# Designing a minibinder for Stage V sporulation protein G

Target, Stage V sporulation protein G from Nitrospina sp.: MEITAIKIFPFEPGGLQKNLKAYAEITVDDALILKGIKIFEKENGGIFITYPAIQGKDQTFHDIVIPTNPNIKKQIRDAIVEVYKKTRK

Starting binder, 63 residues: PKNYSYRELYDMIYYIDFITMKAVNGGKVSDEQERRFDAAWAIINQYSDDEIDEAMDKGAAMQ

Predicted structure:
């Protein structure tokens, strides 16, 4: 599996969304675009991403996009975070 | 300090996402929702990036 493109869309902060910094989209193997990835910054400067998920009836959340192993999951996160850090304003 | 399971952290992260997106979309966020949002952030800010990544990985696998 190869990430063949990464697009970062900066988000203008405000209010409760102040920690949401960007949306991301990745293209996988020149074949599929994964949209709806969100990039959050923590107060200490740390960064995490969220994948699209749905809320269940018990207010738990369930992934729609599921990397099939930890190495692929790490690959996606690291790639997005690296591009985000290079392009943040 | 850090007393939360991977699933609890996963759910806090996605609650943050949920309330954030509600606010982005112009939805009304109740006082209770805002309190839970702030509490989730206070907890998440105590964890390292590697711990958050592990919680997202392992918490998603828990049913």
């Amino acid at each position: 599996m190869e990430i063949t493109a990464i697009k970062i869309f900066p988000f203008e902060p405000g209010g409760l969304q102040k920690n949401l910094k960007a949306y991301a989209e990745i293209t996988v193997d020149d074949a599929l675009i994964l949209k709806g990835i969100k990039i959050f910054e923590k107060e200490n400067g740390g960064i995490f991403i969220t994948y699209p998920a749905i809320q269940g009836k018990d207010q738990t959340f369930h992934d729609i996009v599921i990397p099939t192993n930890p190495n692929i999951k790490k690959q996606i996160r690291d790639a997005i975070v690296e591009v985000y850090k290079k392009t943040r304003k | 300090p850090k007393n939360y399971s991977y699933r609890e952290l996963y759910d806090m992260i996605y609650y943050i996402d949920f309330i954030t997106m509600k606010a982005v979309n112009g939805g009304k966020v109740s006082d209770e929702q805002e309190r839970r949002f702030d509490a989730a952030w206070a907890i998440i800010n105590q964890y390292s990036d590697d711990e958050i990544d592990e919680a997202m990985d392992k918490g998603a696998a828990m049913q």

The binder's three helices meet a site made largely of strands. Helix 1 lies across target K38, F40, T50 and F61; helix 2 reaches target L16 and K42; helix 3 approaches target K73 and R77. All three touch target F48.

The structures, and every verdict on whether binding rises, falls or holds, are computed rather than measured. Residues belong to the binder unless marked as the target's, and each variant is built on the best design so far.

## The contact faces of helices 1 and 3

Problem: If Y14→R and V24→K are the only differences from the start, does binding remain the same?

Solution: Yes, it is predicted to stay about the same. In helix 1, R14 trades packing on target T50 and A53 for a salt bridge to target D63, while K24 extends to target Y23. Neither mutation is kept.

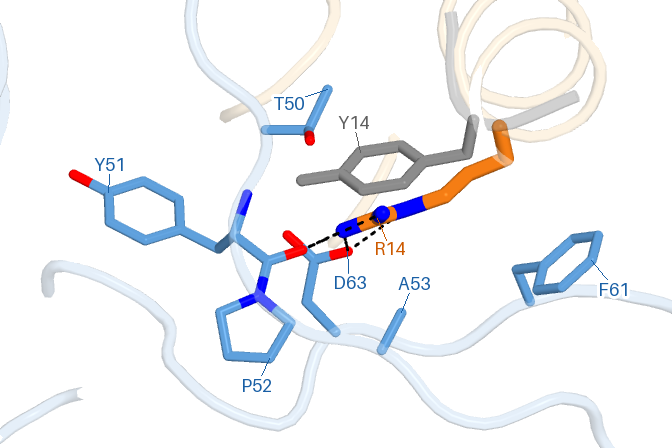
Y14→R near target T50, F61 and D63, with the old side chain gray, the new one orange and target residues blue. These views use one predicted model apiece and draw its polar contacts as dashes; the discussion ignores those that don't recur across predictions.

Problem: Is F18→R with D53→Y an upgrade for binding?

Solution: Yes, it is a predicted upgrade. R18 still rests against target F61, adding a hydrogen bond to its backbone and a salt bridge to target D63. In helix 3, Y53 gives up a salt bridge to target R77 but meets target F48 and bonds to the target I47 backbone. Either mutation could be responsible, and both carry forward.

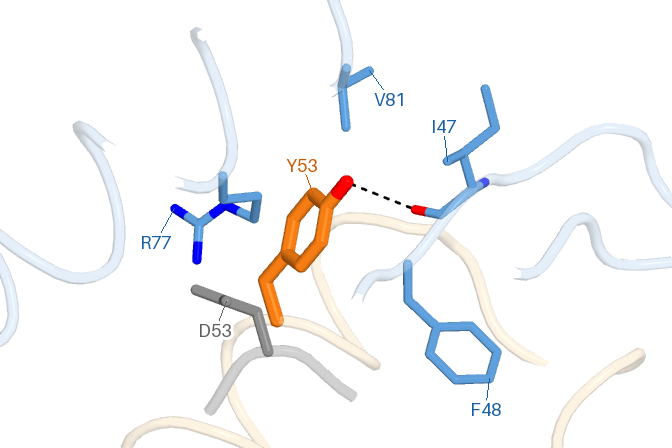
D53→Y beside target I47, F48 and R77.

Problem: Does D17→N with A60→V improve or worsen binding?

Solution: It worsens computed binding. Neutral N17 keeps the hydrogen bond to target T50 but loses the salt bridge to target K38. Position 60 hardly engages the target in either form, so the missing charge is the likelier cause.

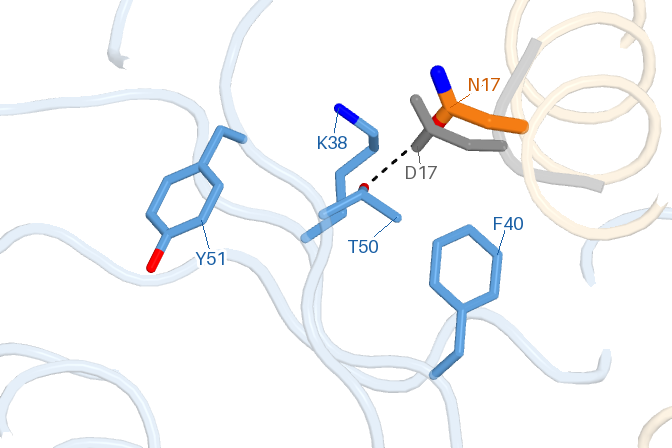
D17→N beside target K38 and T50.

Problem: Would a variant with R18→V and D57→G outcompete the best design so far?

Solution: No, it is expected to lose. V18 still touches target F61 but cannot make arginine's hydrogen bond or salt bridge. D57 has little contact to lose here, though glycine may destabilize helix 3.

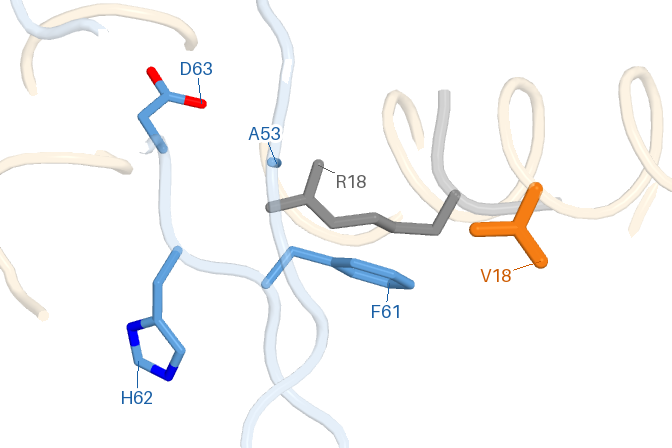
R18→V beside target F61 and D63.

Problem: Is the I13→A variant a weaker or stronger partner?

Solution: Weaker, by prediction. I13 in helix 1 presses against the ring of target F48, which alanine only grazes. The loss probably reflects poorer hydrophobic packing.

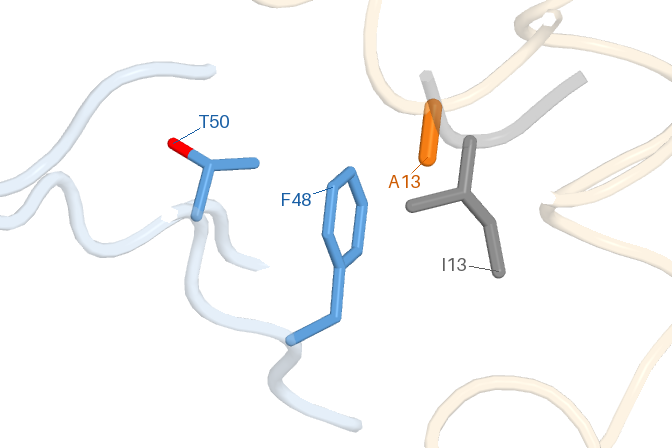
I13→A beside target F48 and T50.

Problem: With only D17→S and D57→N changed, does binding remain the same?

Solution: No, it is predicted to decrease. S17 keeps the hydrogen bond to target T50, and N57 gains one to target K73, but the salt bridge to target K38 disappears again. This suggests that position 17 needs its charge, although neither variant isolates it.

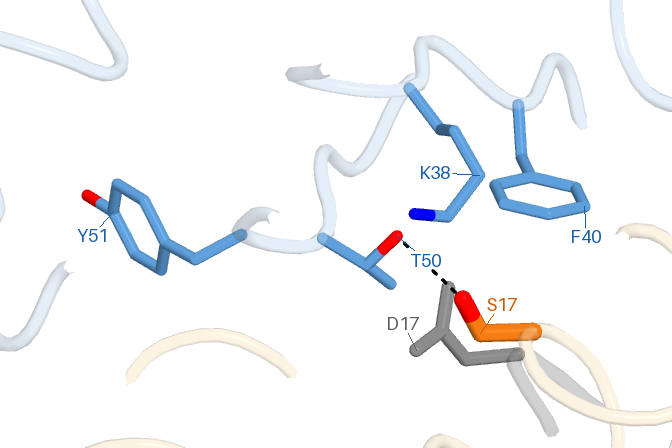
D17→S beside target K38 and T50.

## Helix 2 and the neighboring surfaces

Problem: Is Y14→D with I44→F an upgrade?

Solution: No, it is a modelled downgrade. F44 in helix 2 lies more fully against target K42 and F48, but nearby N45 and Y47 lose hydrogen bonds to the target's E43–N44 loop. D14 makes no lasting contact and may be repelled by target D63. Either mutation could be costly.

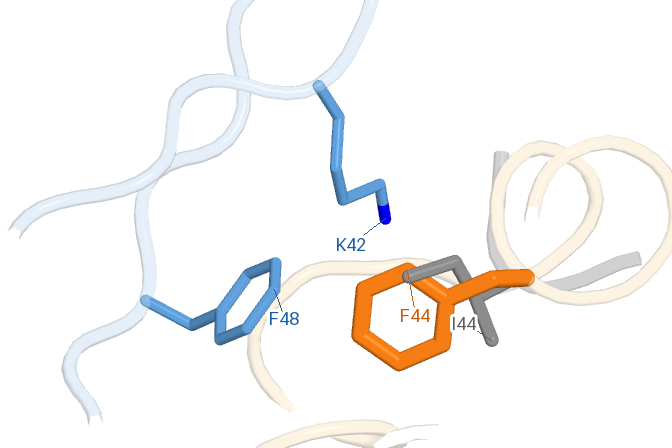
I44→F beside target K42 and F48.

Problem: Does K22→L with D50→E improve or worsen binding?

Solution: It improves predicted binding. Where K22 only brushes target F61, L22 in helix 1 settles against target Q59 and F61, and N25 gains a hydrogen bond to target Q55. Position 50 has no stable contact before or after, so leucine's nonpolar packing is the likelier explanation. Both mutations carry forward.

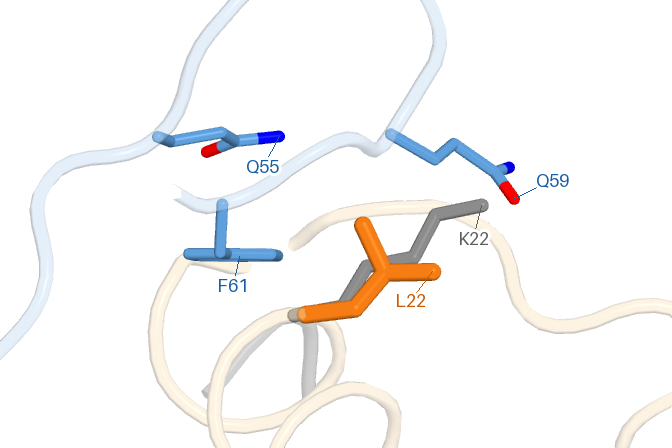
K22→L beside target Q55, Q59 and F61.

Problem: Would a variant with I13→V and I44→M outcompete the best design so far?

Solution: No, the prediction has it losing. The shorter V13 still reaches target F48, and M44 shifts from target K42 to that same ring, while I52 loses contact with it. The rearranged cluster may fit less well.

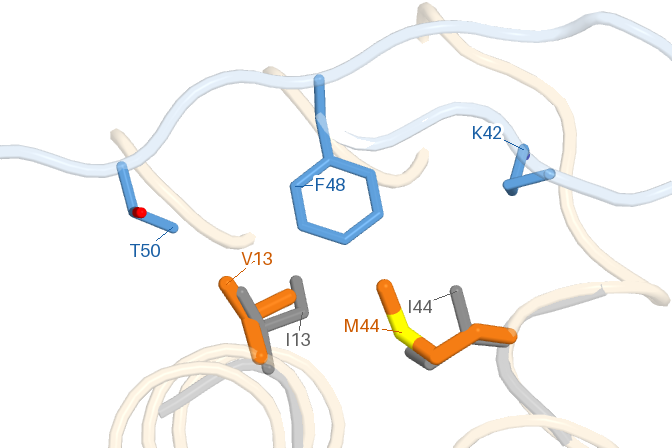
I44→M and I13→V near target K42, F48 and T50.

Problem: Is the D38→Y variant a weaker or stronger partner?

Solution: Apparently neither, as modelled. Y38 in helix 2 gains contact with target L16, which V29, E34 and F37 already touch. Further coverage may add little, and the mutation is dropped.

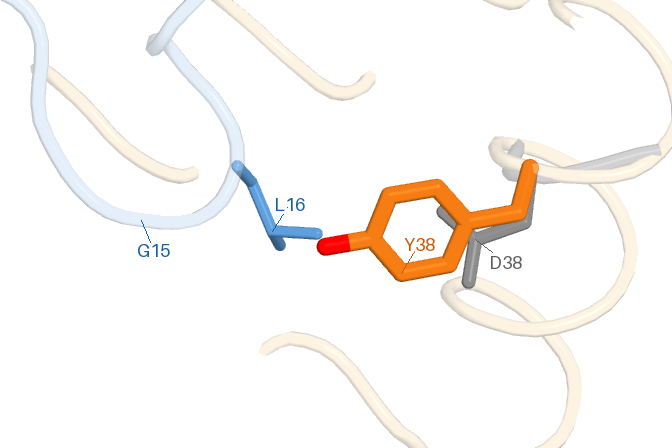
D38→Y beside target G15 and L16.

Problem: If I13→A and E34→Y are the only differences, does binding hold steady?

Solution: No, it is expected to fall. Y34 touches target L16 just as glutamate does, while A13 again withdraws from target F48. The earlier result for alanine alone points to position 13.

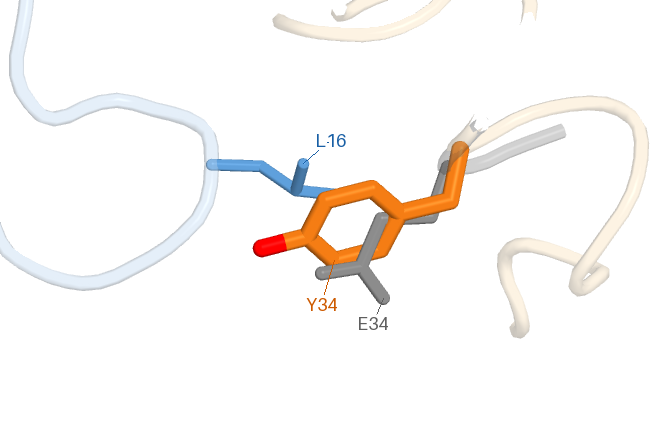
E34→Y beside target L16.

Problem: Is W41→I with N45→F an upgrade?

Solution: No, it is a large predicted downgrade. The broad W41 ring spans target N19, F40, K42 and F48, whereas isoleucine only skims target N19. F45 adds packing but forfeits hydrogen bonds to target E43 and N44. Both losses in helix 2 plausibly matter.

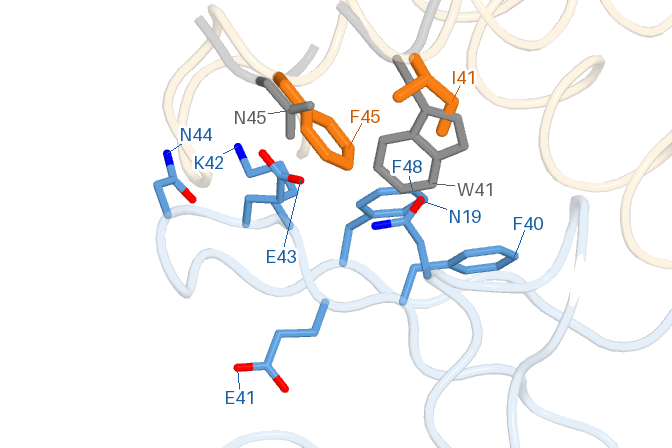
W41→I and N45→F near target N19, F40, K42, E43 and F48.

## Helix 1 beside target D63 and Q17

Problem: Does Y14→R alone improve or worsen binding?

Solution: It improves computed binding. In this design Y14 scarcely reaches target F61, whereas R14 forms a salt bridge with target D63, the likely source of the gain. R18 also gains a hydrogen bond to the target Q59 backbone. The earlier neutral result may reflect the accompanying V24→K, or tyrosine's fuller contacts in the starting design. R14 carries forward.

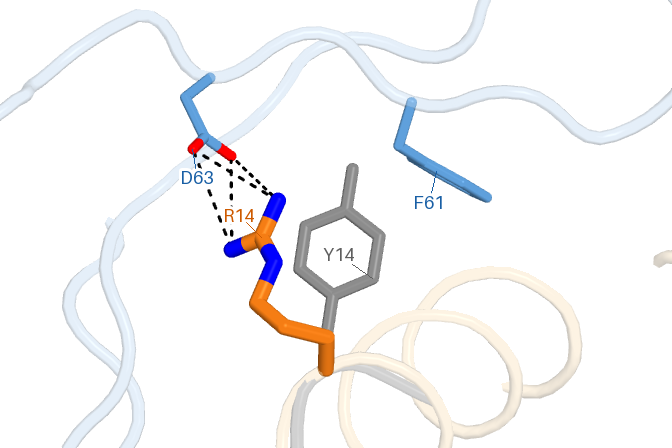
Y14→R beside target F61 and D63.

Problem: Would a variant with Y15→F and V24→R outcompete the best design so far?

Solution: No, it is predicted to lose. Position 15 stays off the interface. V24 touches target Q17, while R24 also reaches target F11 and Y23 and adds hydrogen bonds. However, R18, K28 and Q33 lose their bonds to target Q59, which may outweigh those gains.

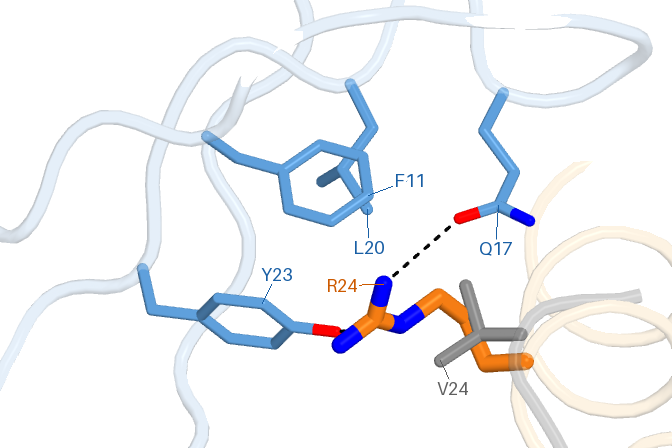
V24→R beside target F11, Q17 and Y23.

Problem: Is a variant with V24→R and K58→R a weaker or stronger partner?

Solution: Much weaker, by prediction. R24 contacts target F11, Q17 and L20, while N25 and K28 lose hydrogen bonds to target Q55 and Q59, respectively. Position 58 in helix 3 has no lasting contact either way. The contacts do not explain the size of the drop.

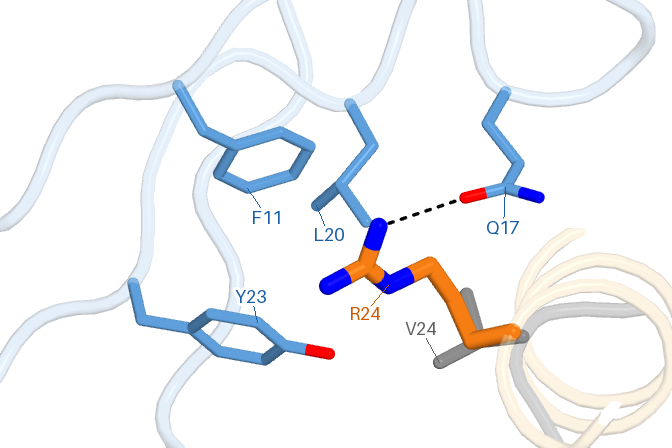
V24→R beside target F11, Q17 and L20.

Problem: With only V24→R and F37→L changed, does binding remain the same?

Solution: No, modelled binding falls sharply. R24 hydrogen-bonds to target Q17, but R18 and L22 lose contacts with target Q59, and M21 leaves target A53. L37 still meets target L16, though it may fill the space less well than phenylalanine.

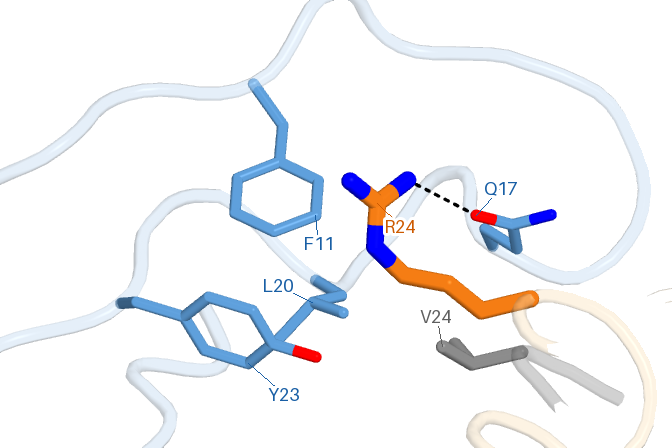
V24→R near target F11 and Q17.

Problem: Is V24→R by itself an upgrade?

Solution: No, it is a predicted downgrade. R24 gains packing on target F11 and Y23 and a hydrogen bond to the latter, yet R18, L22 and N25 lose contacts with target Q59 or Q55. Accommodating the long side chain may pull helix 1 away from that region.

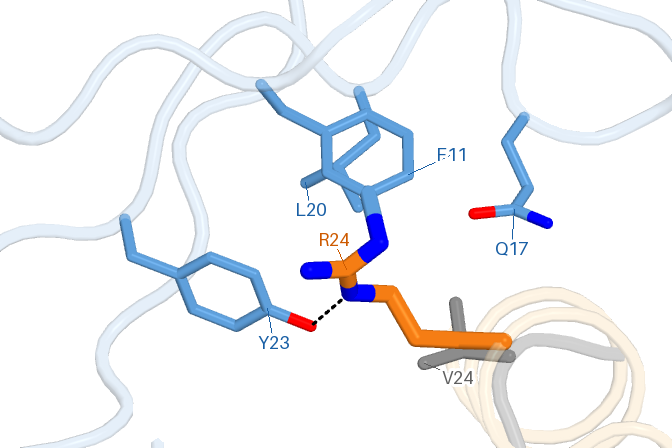
V24→R among target F11, Q17, L20 and Y23.

Problem: Does V24→R with E34→K improve or worsen binding?

Solution: It worsens predicted binding. K34 keeps the contact with target L16 despite the reversed charge. R24 bonds to target Q17 and Y23, but contacts with target Q55 and Q59 slip again, consistent with the same trade.

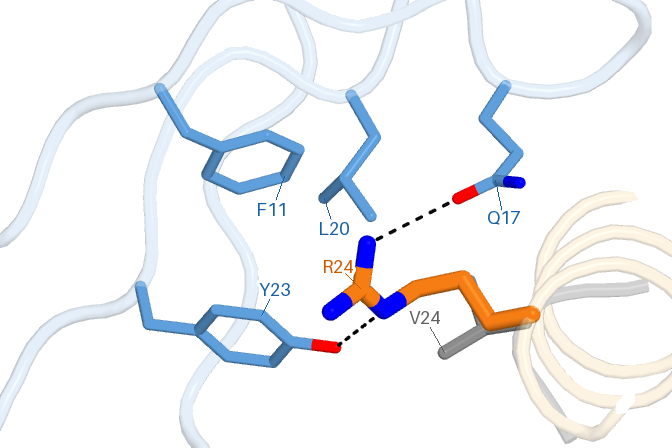
V24→R near target Q17 and Y23.

## The whole interface

The best design overall is the variant that adds Y14→R to F18→R, D53→Y, K22→L and D50→E. It is predicted to bind far better than the start, and its interface is modelled with confidence.

Final binder: PKNYSYRELYDMIRYIDRITMLAVNGGKVSDEQERRFDAAWAIINQYSDEEIYEAMDKGAAMQ

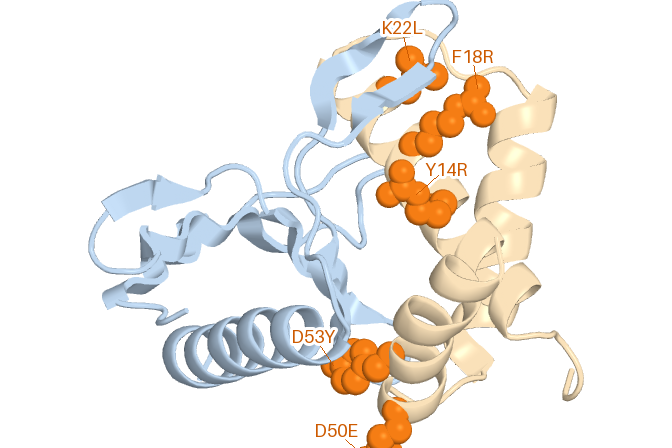
The final complex, with the target pale blue, the binder pale orange and side chains that differ from the start as orange spheres.

The predictions favor substantial hydrophobic or aromatic side chains around target F48, supplied by I13, W41, I52 and Y53. Along helix 1 they favor complementary charges, with D17 facing target K38 and R14 facing target D63. Near target Q59 and F61, they prefer designs with a long hydrogen-bond donor, R18, and a nonpolar neighbor, L22. At the target's E43–N44 loop, they favor keeping polar N45. Among these positions, only 13 and 14 are supported by single mutations; the rest rely on paired mutations or contacts.

The predictions argue against shrinking I13, neutralizing D17, or replacing W41 and N45 together. At position 24 they favor compact valine over arginine, whose extra local contacts repeatedly come with losses around target Q55 and Q59.